The target was a hemerythrin domain-containing protein from an unclassified Phycicoccus, possibly one domain of a longer chain. The site lay across its N-terminal region and helices toward its C-terminus, where hydrophobic side chains sat among acidic residues and arginines.

Target sequence: MQADVDPEAVAFAREVGRQHRRLQRLMQEVLRAGDGLWEGAWQQLRAYLAAHEAAERLVMHPMFRARDRDDVSVIDRVAEEEDIARAMTTLEGVPRADGWFRAPMLALCELVTAHSHREEHDELAGFLHRITEDDAVELLEVLLLVERVAGTLVEQWPDHAFAALLDLAEDELDRLLLASRGRGPRTP

Starting minibinder, 67 residues: SLSDAEIDALSDEERQALLAVLEVRHQALRAQWYAMQQSSEPPSEDEEDELLSETVAAKRLIRRLRR

Here is the predicted structure of the unmutated complex.
Amino acid sequence: MQADVDPEAVAFAREVGRQHRRLQRLMQEVLRAGDGLWEGAWQQLRAYLAAHEAAERLVMHPMFRARDRDDVSVIDRVAEEEDIARAMTTLEGVPRADGWFRAPMLALCELVTAHSHREEHDELAGFLHRITEDDAVELLEVLLLVERVAGTLVEQWPDHAFAALLDLAEDELDRLLLASRGRGPRTP
Amino acid sequence: SLSDAEIDALSDEERQALLAVLEVRHQALRAQWYAMQQSSEPPSEDEEDELLSETVAAKRLIRRLRR
């Protein structure tokens, strides 16, 4: 199966997996954080999740849909992302104190883990055969911006609600992609 | 690896000459990738990772030169 896939598509799939493992580590850091470190860990998780989900929404889902208009699996992935956003919104309203945070945080972890697993094992395997090497590089280049976008979100909007972070992450991705594409010479 | 400034400084003739070399290199790297995947003797993880990285880097540079 993977022997039939372009190396560029393999590289894209590996970056998806790397980002999902990063999300797992960030979620564990929130669960393990003591009182003095919790807020930073929480801000890092929220920003990275927003940036990662924004990249999927901005480029991955539209390209998946464009390459197979009869495949409805993107609808399920989008619905899962909406469930994750609702779980984040719920957690934003839960006081860290009193131990009430842990159970909803574990539920978020389960949602993110299951979503990530379905993307890697159910969705990507078939999709990688349908994209060109140019498509794969385009997707990879957007994913490679996620770390930088997450850093910007933490630096500039650490206290915004998750739904706003998603919108800001999409805006920042658009800005960075436009800057890289429009940098070429236009002189005579 | 070329910076954006270095790419912007290339003449049209220099750009096309570089593209021609990179296209040949990218095609050779892809052929090597598929031969490695079809081999009865599996490659080491390091060999596979290095070839993948080089193949992708070549394609990314080609795309930057074509913009």

The binder met this surface mainly through helices 2 and 3. All structures and binding effects described here were computed rather than measured, and may be mistaken.

The Pro43→Ala/Glu48→Gln variant was a better predicted binder than the start. On helix 3, Gln48 replaced the glutamate's salt bridge to target Arg14 with a hydrogen bond and packing, while loop position 43 had no lasting contact before or after. Binder Val56 also reached target Leu140, and binder Lys59 left target Glu8. Neither edit could be credited alone, and both were carried forward.

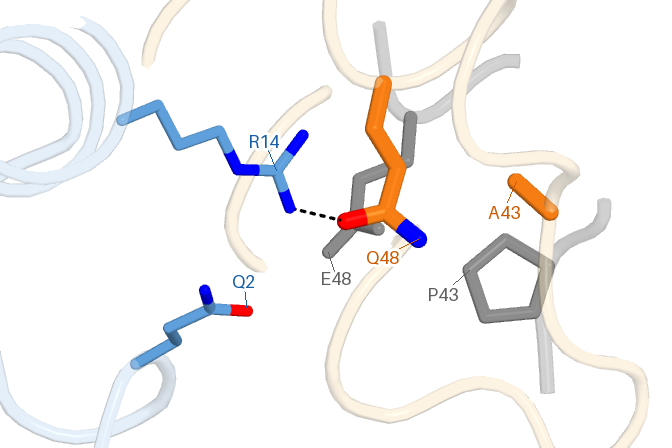
Pro43→Ala/Glu48→Gln with target Gln2 and Arg14, showing old side chains in gray, new ones in orange and target residues in blue. Throughout, dashed lines are the polar contacts of just the one model drawn; only those that persist from model to model count as bonds in the text.

With Val21→Glu, the modelled interface improved again. Neither side chain at this helix 2 position engaged the target, so the contacts did not explain the gain. Glu21 joined Ala43 and Gln48 in the best design so far.

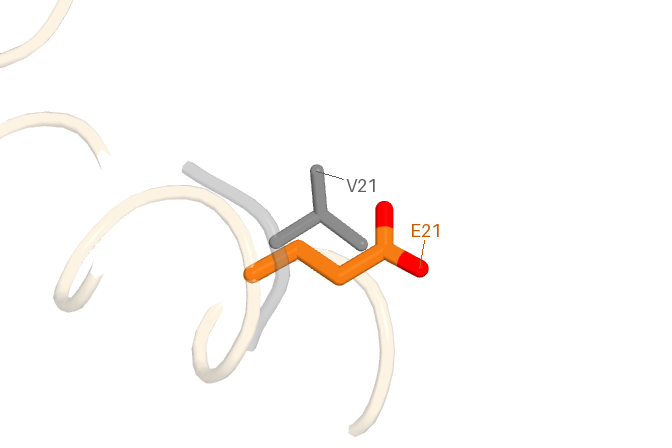
Val21→Glu, with no target residue near enough to draw.

Ala31→Asp was predicted to be harmless but no help, and was not kept. This helix 2 position stayed clear of the target with either residue, although binder Tyr34 lost its packing against target Ala3.

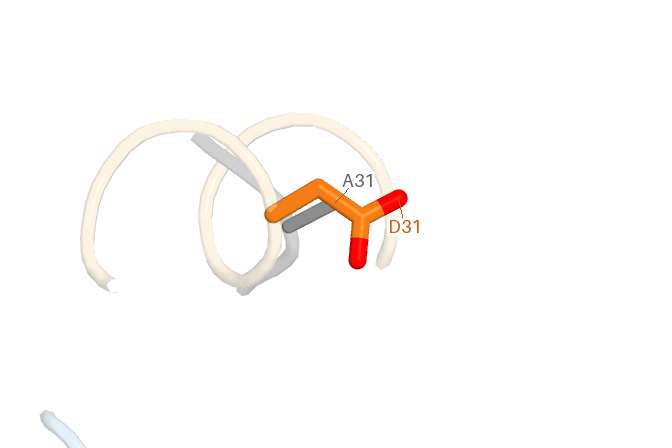
Ala31→Asp, with no target residue within drawing range.

Gln38→Arg/Lys59→Tyr brought a large predicted loss against the best design so far. On helix 3, Lys59 had formed salt bridges with target Glu133 and Asp134; in a different binding pose, tyrosine instead lay against target Ala11, Ala136, Val137 and Leu140. On helix 2, where Gln38 had been free of contacts, arginine put positive charge near target Arg18 and Arg22. Lost attraction and new repulsion could both have contributed.

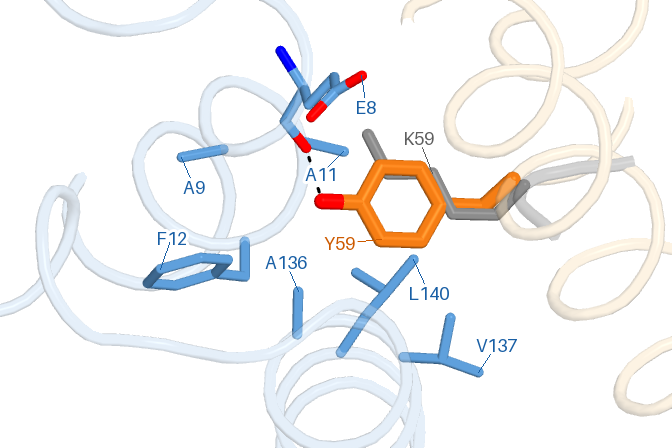
Lys59→Tyr near target Ala11, Ala136, Val137 and Leu140, with the old binder overlaid on the new pose.

The Arg30→Leu variant was predicted to bind far more weakly. From helix 2, arginine had paired with target Asp6, Glu8 and Glu133 while resting against Pro7. Leucine kept only the proline contact, suggesting that a short hydrocarbon could not replace a long, positive side chain in this acidic cluster.

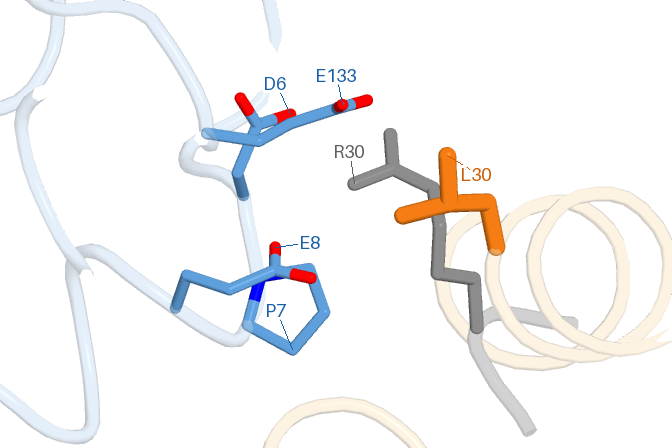
Arg30→Leu among target Asp6, Pro7, Glu8 and Glu133.

With Arg25→Glu/Lys59→Tyr, the modelled interface deteriorated sharply. Position 25, on helix 2, had no stable contact in either form. The pose shifted, and Tyr59 again traded salt bridges for hydrophobic packing, this time adding a hydrogen bond to the backbone of target Glu8. The repeated loss cast suspicion on the tyrosine, though it was not tested alone.

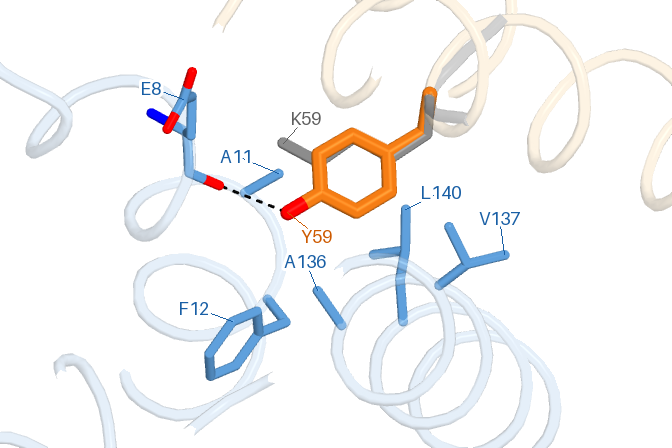
Lys59→Tyr beside target Glu8, Ala11, Val137 and Leu140, with the old binder superimposed on the new pose.

Leu52→Trp/Lys59→Leu gave a much poorer predicted binder. Leu52, on helix 3, had nestled among target Pro7, Val10, Ala11 and Arg14. Tryptophan may have crowded that patch, and Leu59 had no charge to offer the target's acids. The variant could not be placed reliably, however, so its contacts were unknown.

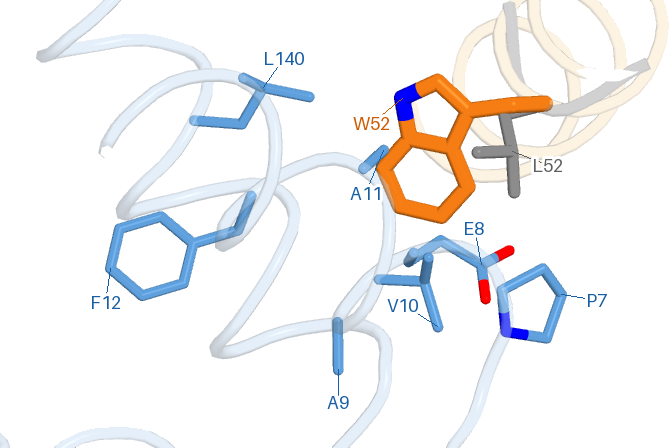
Leu52→Trp near target Pro7, Val10 and Ala11, with the variant overlaid on the earlier design's pose.

Gln48→His was predicted to be harmful. Glutamine had hydrogen-bonded to target Arg14, which histidine only grazed, and binder Tyr34 and Val56 lost their packing against target Ala3 and Leu140, respectively. A flexible amide may have reached the arginine more easily than a rigid ring.

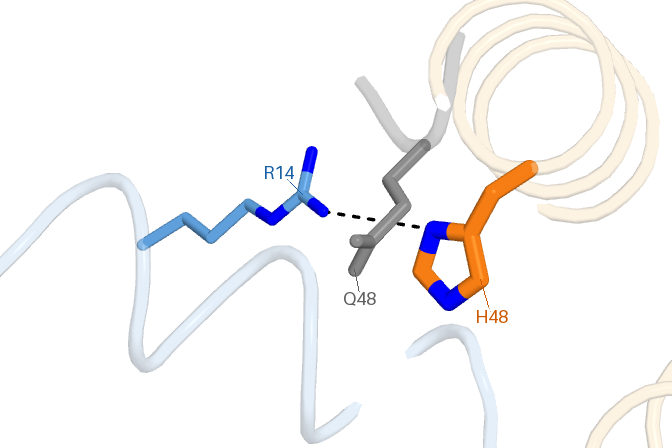
Gln48→His beside target Arg14.

For Thr55→Ser/Lys59→Asn, both on helix 3, the predicted loss was large. Ser55 retained threonine's contact with target Pro7 and added a hydrogen bond to target Glu8. Asn59 still touched target Val137, but offered a hydrogen bond to Glu133 in place of the salt bridges. Neutral hydrogen bonds seemed a poor substitute for charge pairing, although the serine may have shared the blame.

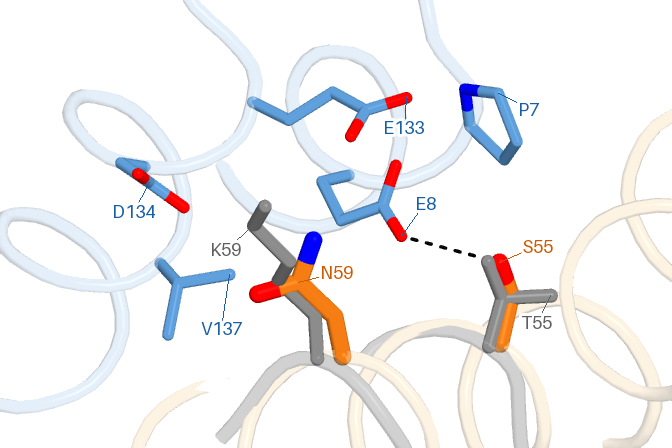
Thr55→Ser/Lys59→Asn with target Pro7, Glu8, Glu133, Asp134 and Val137.

Arg67→Ser left predicted binding about the same and was not adopted. The binder's C-terminal arginine had leaned against target Arg181 despite their like charges, whereas serine made no persistent contact. Relief from repulsion may have offset the lost packing.

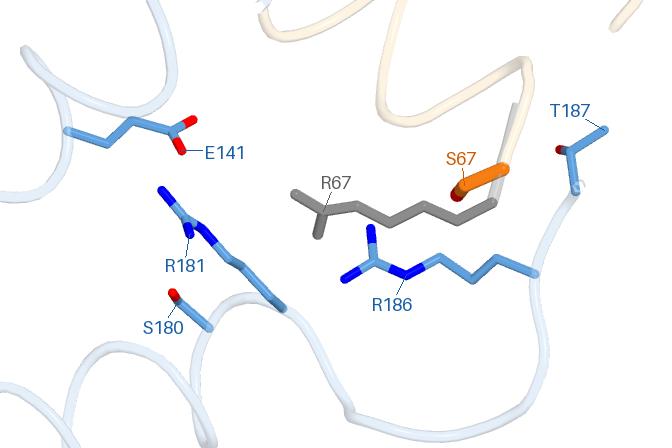
Arg67→Ser with target Glu141, Ser180, Arg181 and Arg186.

Tyr34→Leu/Arg63→Lys was a poorer predicted binder than the best design so far. On helix 2, leucine lost the tyrosine's packing against target Ala3 and its hydrogen bond to Asp6. On helix 3, Lys63 stayed against target Val137 and avoided the like charge of Arg181, but gave up the salt bridge to Asp134. Either edit could have been responsible.

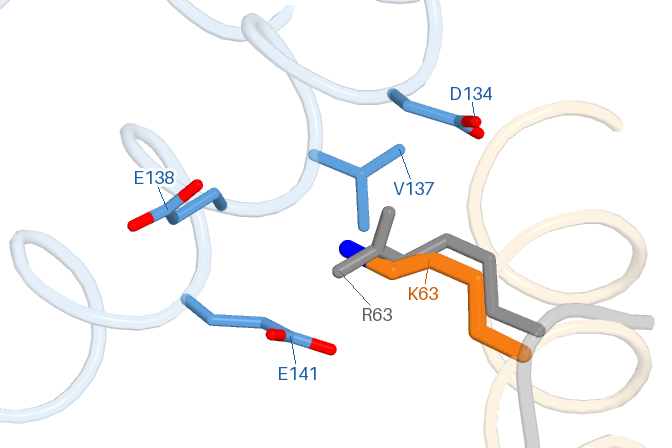
Arg63→Lys with target Asp134, Val137, Glu138 and Glu141.

Gln48→Tyr was predicted to be very harmful. It removed the amide that hydrogen-bonded to target Arg14, and no dependable pose emerged to show what replaced that contact. Together with the histidine result, this suggested that aromatic rings fitted poorly here.

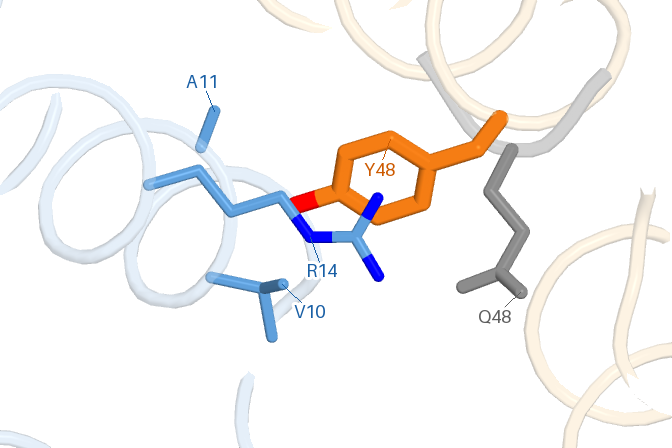
Gln48→Tyr near target Val10, Ala11 and Arg14, with the variant placed on the earlier design's pose.

The Lys59→Glu variant was predicted to bind much more weakly. Its placement on the target was uncertain, but a negative charge where lysine had paired with target Glu133 and Asp134 plausibly turned attraction into repulsion. Here the effect could be assigned to position 59 alone.

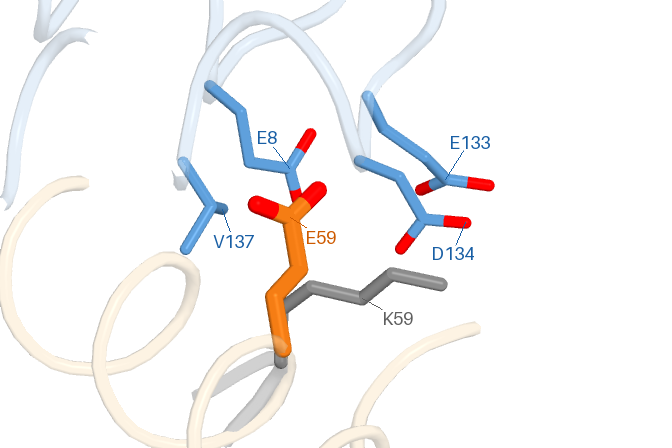
Lys59→Glu near target Glu8, Glu133, Asp134 and Val137, with the variant superimposed on the earlier design's pose.

Asp49→Asn produced no clear predicted gain or loss and was left out. On helix 3, salt bridges to target Arg14 and Arg18 gave way to a hydrogen bond to Arg14, while binder Tyr34 gained packing against target Pro7. A neutral polar group apparently sufficed beside these arginines.

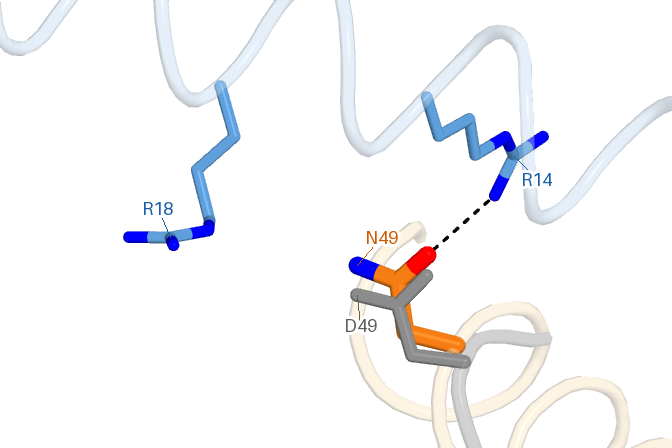
Asp49→Asn beside target Arg14 and Arg18.

After Leu52→Tyr, the modelled interface deteriorated. Tyrosine covered target Pro7, Val10, Ala11 and Arg14 as leucine had, but contacts changed elsewhere. Binder Arg30 lost its packing against target Pro7, and binder Gln48 its hydrogen bond to target Arg14, while binder Trp33 gained one to the backbone of target Val5. The larger ring may have disturbed the surrounding fit.

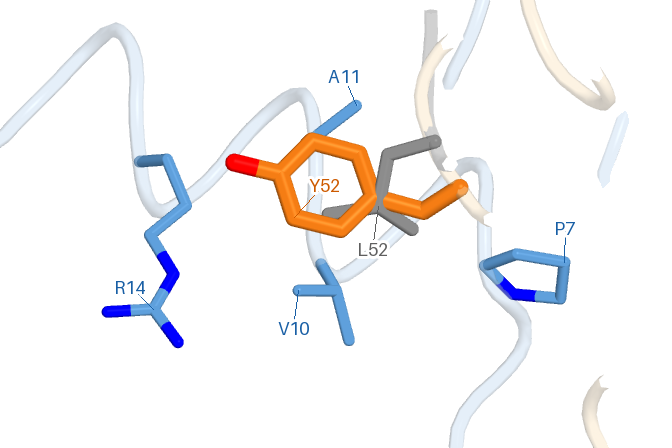
Leu52→Tyr with target Pro7, Val10, Ala11 and Arg14.

Trp33→Phe/Lys59→His resulted in a predicted loss. On helix 2, phenylalanine preserved the tryptophan's packing against target Pro7 and Val10. His59 hydrogen-bonded to target Glu8 and Asp134 but formed no salt bridges. Histidine is mostly uncharged, which offered a likely explanation, though the smaller ring at position 33 could also have mattered.

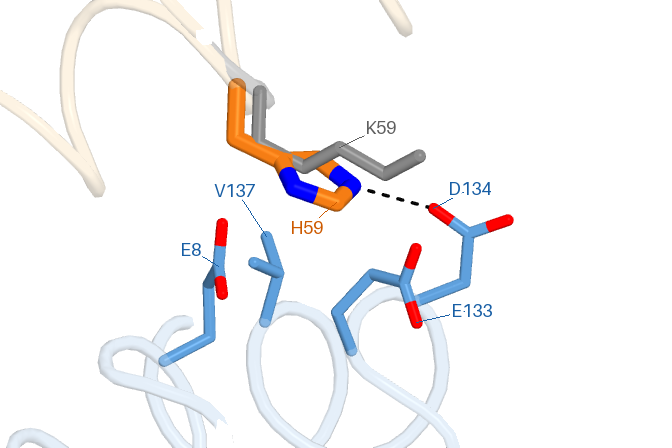
Lys59→His among target Glu8, Glu133, Asp134 and Val137.

Arg30→Tyr made a far poorer predicted binder. The pose changed, and tyrosine, like leucine, touched target Pro7 without replacing the salt bridges to Asp6, Glu8 and Glu133. This again pointed to a need for positive charge.

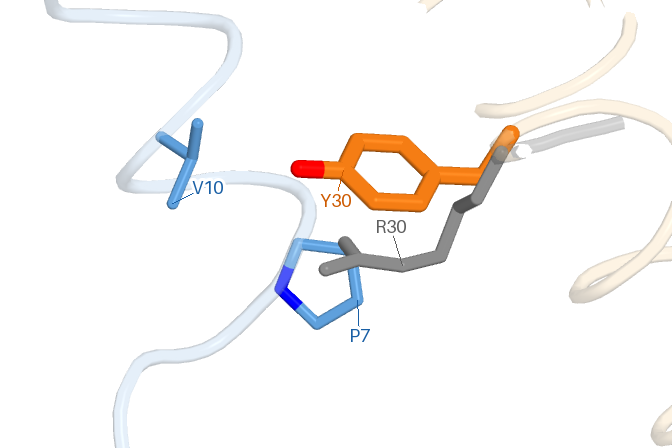
Arg30→Tyr near target Pro7 and Val10, with the old binder overlaid on the new pose.

The best design overall carried Val21→Glu/Pro43→Ala/Glu48→Gln. It was predicted to bind more tightly than the start, and its interface was modelled with confidence.

Final sequence: SLSDAEIDALSDEERQALLAELEVRHQALRAQWYAMQQSSEPASEDEQDELLSETVAAKRLIRRLRR

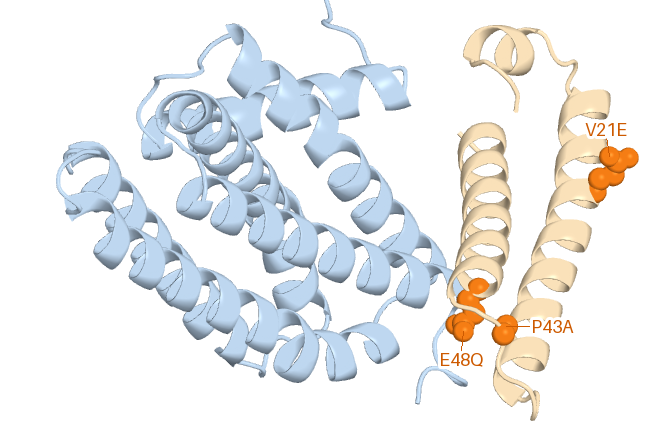
The whole final complex, with the target in pale blue, the binder in pale orange and side chains that differ from the start as orange spheres.

Above all, the predictions favored long, positive side chains facing the target's acids: binder Arg30 against Asp6, Glu8 and Glu133, and binder Lys59 against Glu133 and Asp134. Every variant that replaced either fared worse, even when it made new contacts. On the hydrophobic patch around target Pro7 and Val10, they favored leucine at binder position 52, alongside Trp33 and Thr55. Those two neighbors, like the binder's hydrogen-bonding Tyr34 and salt-bridging Arg63, were changed only in paired edits, so the case for keeping them was less certain.

Near target Arg14, flexible or small polar side chains appeared sufficient, with glutamine at binder position 48 and either aspartate or asparagine at 49. Away from the interface, glutamate was favored at binder position 21. The changes to avoid, by these predictions, were aromatic rings at binder positions 48 and 52 and any loss of positive charge at 30 or 59.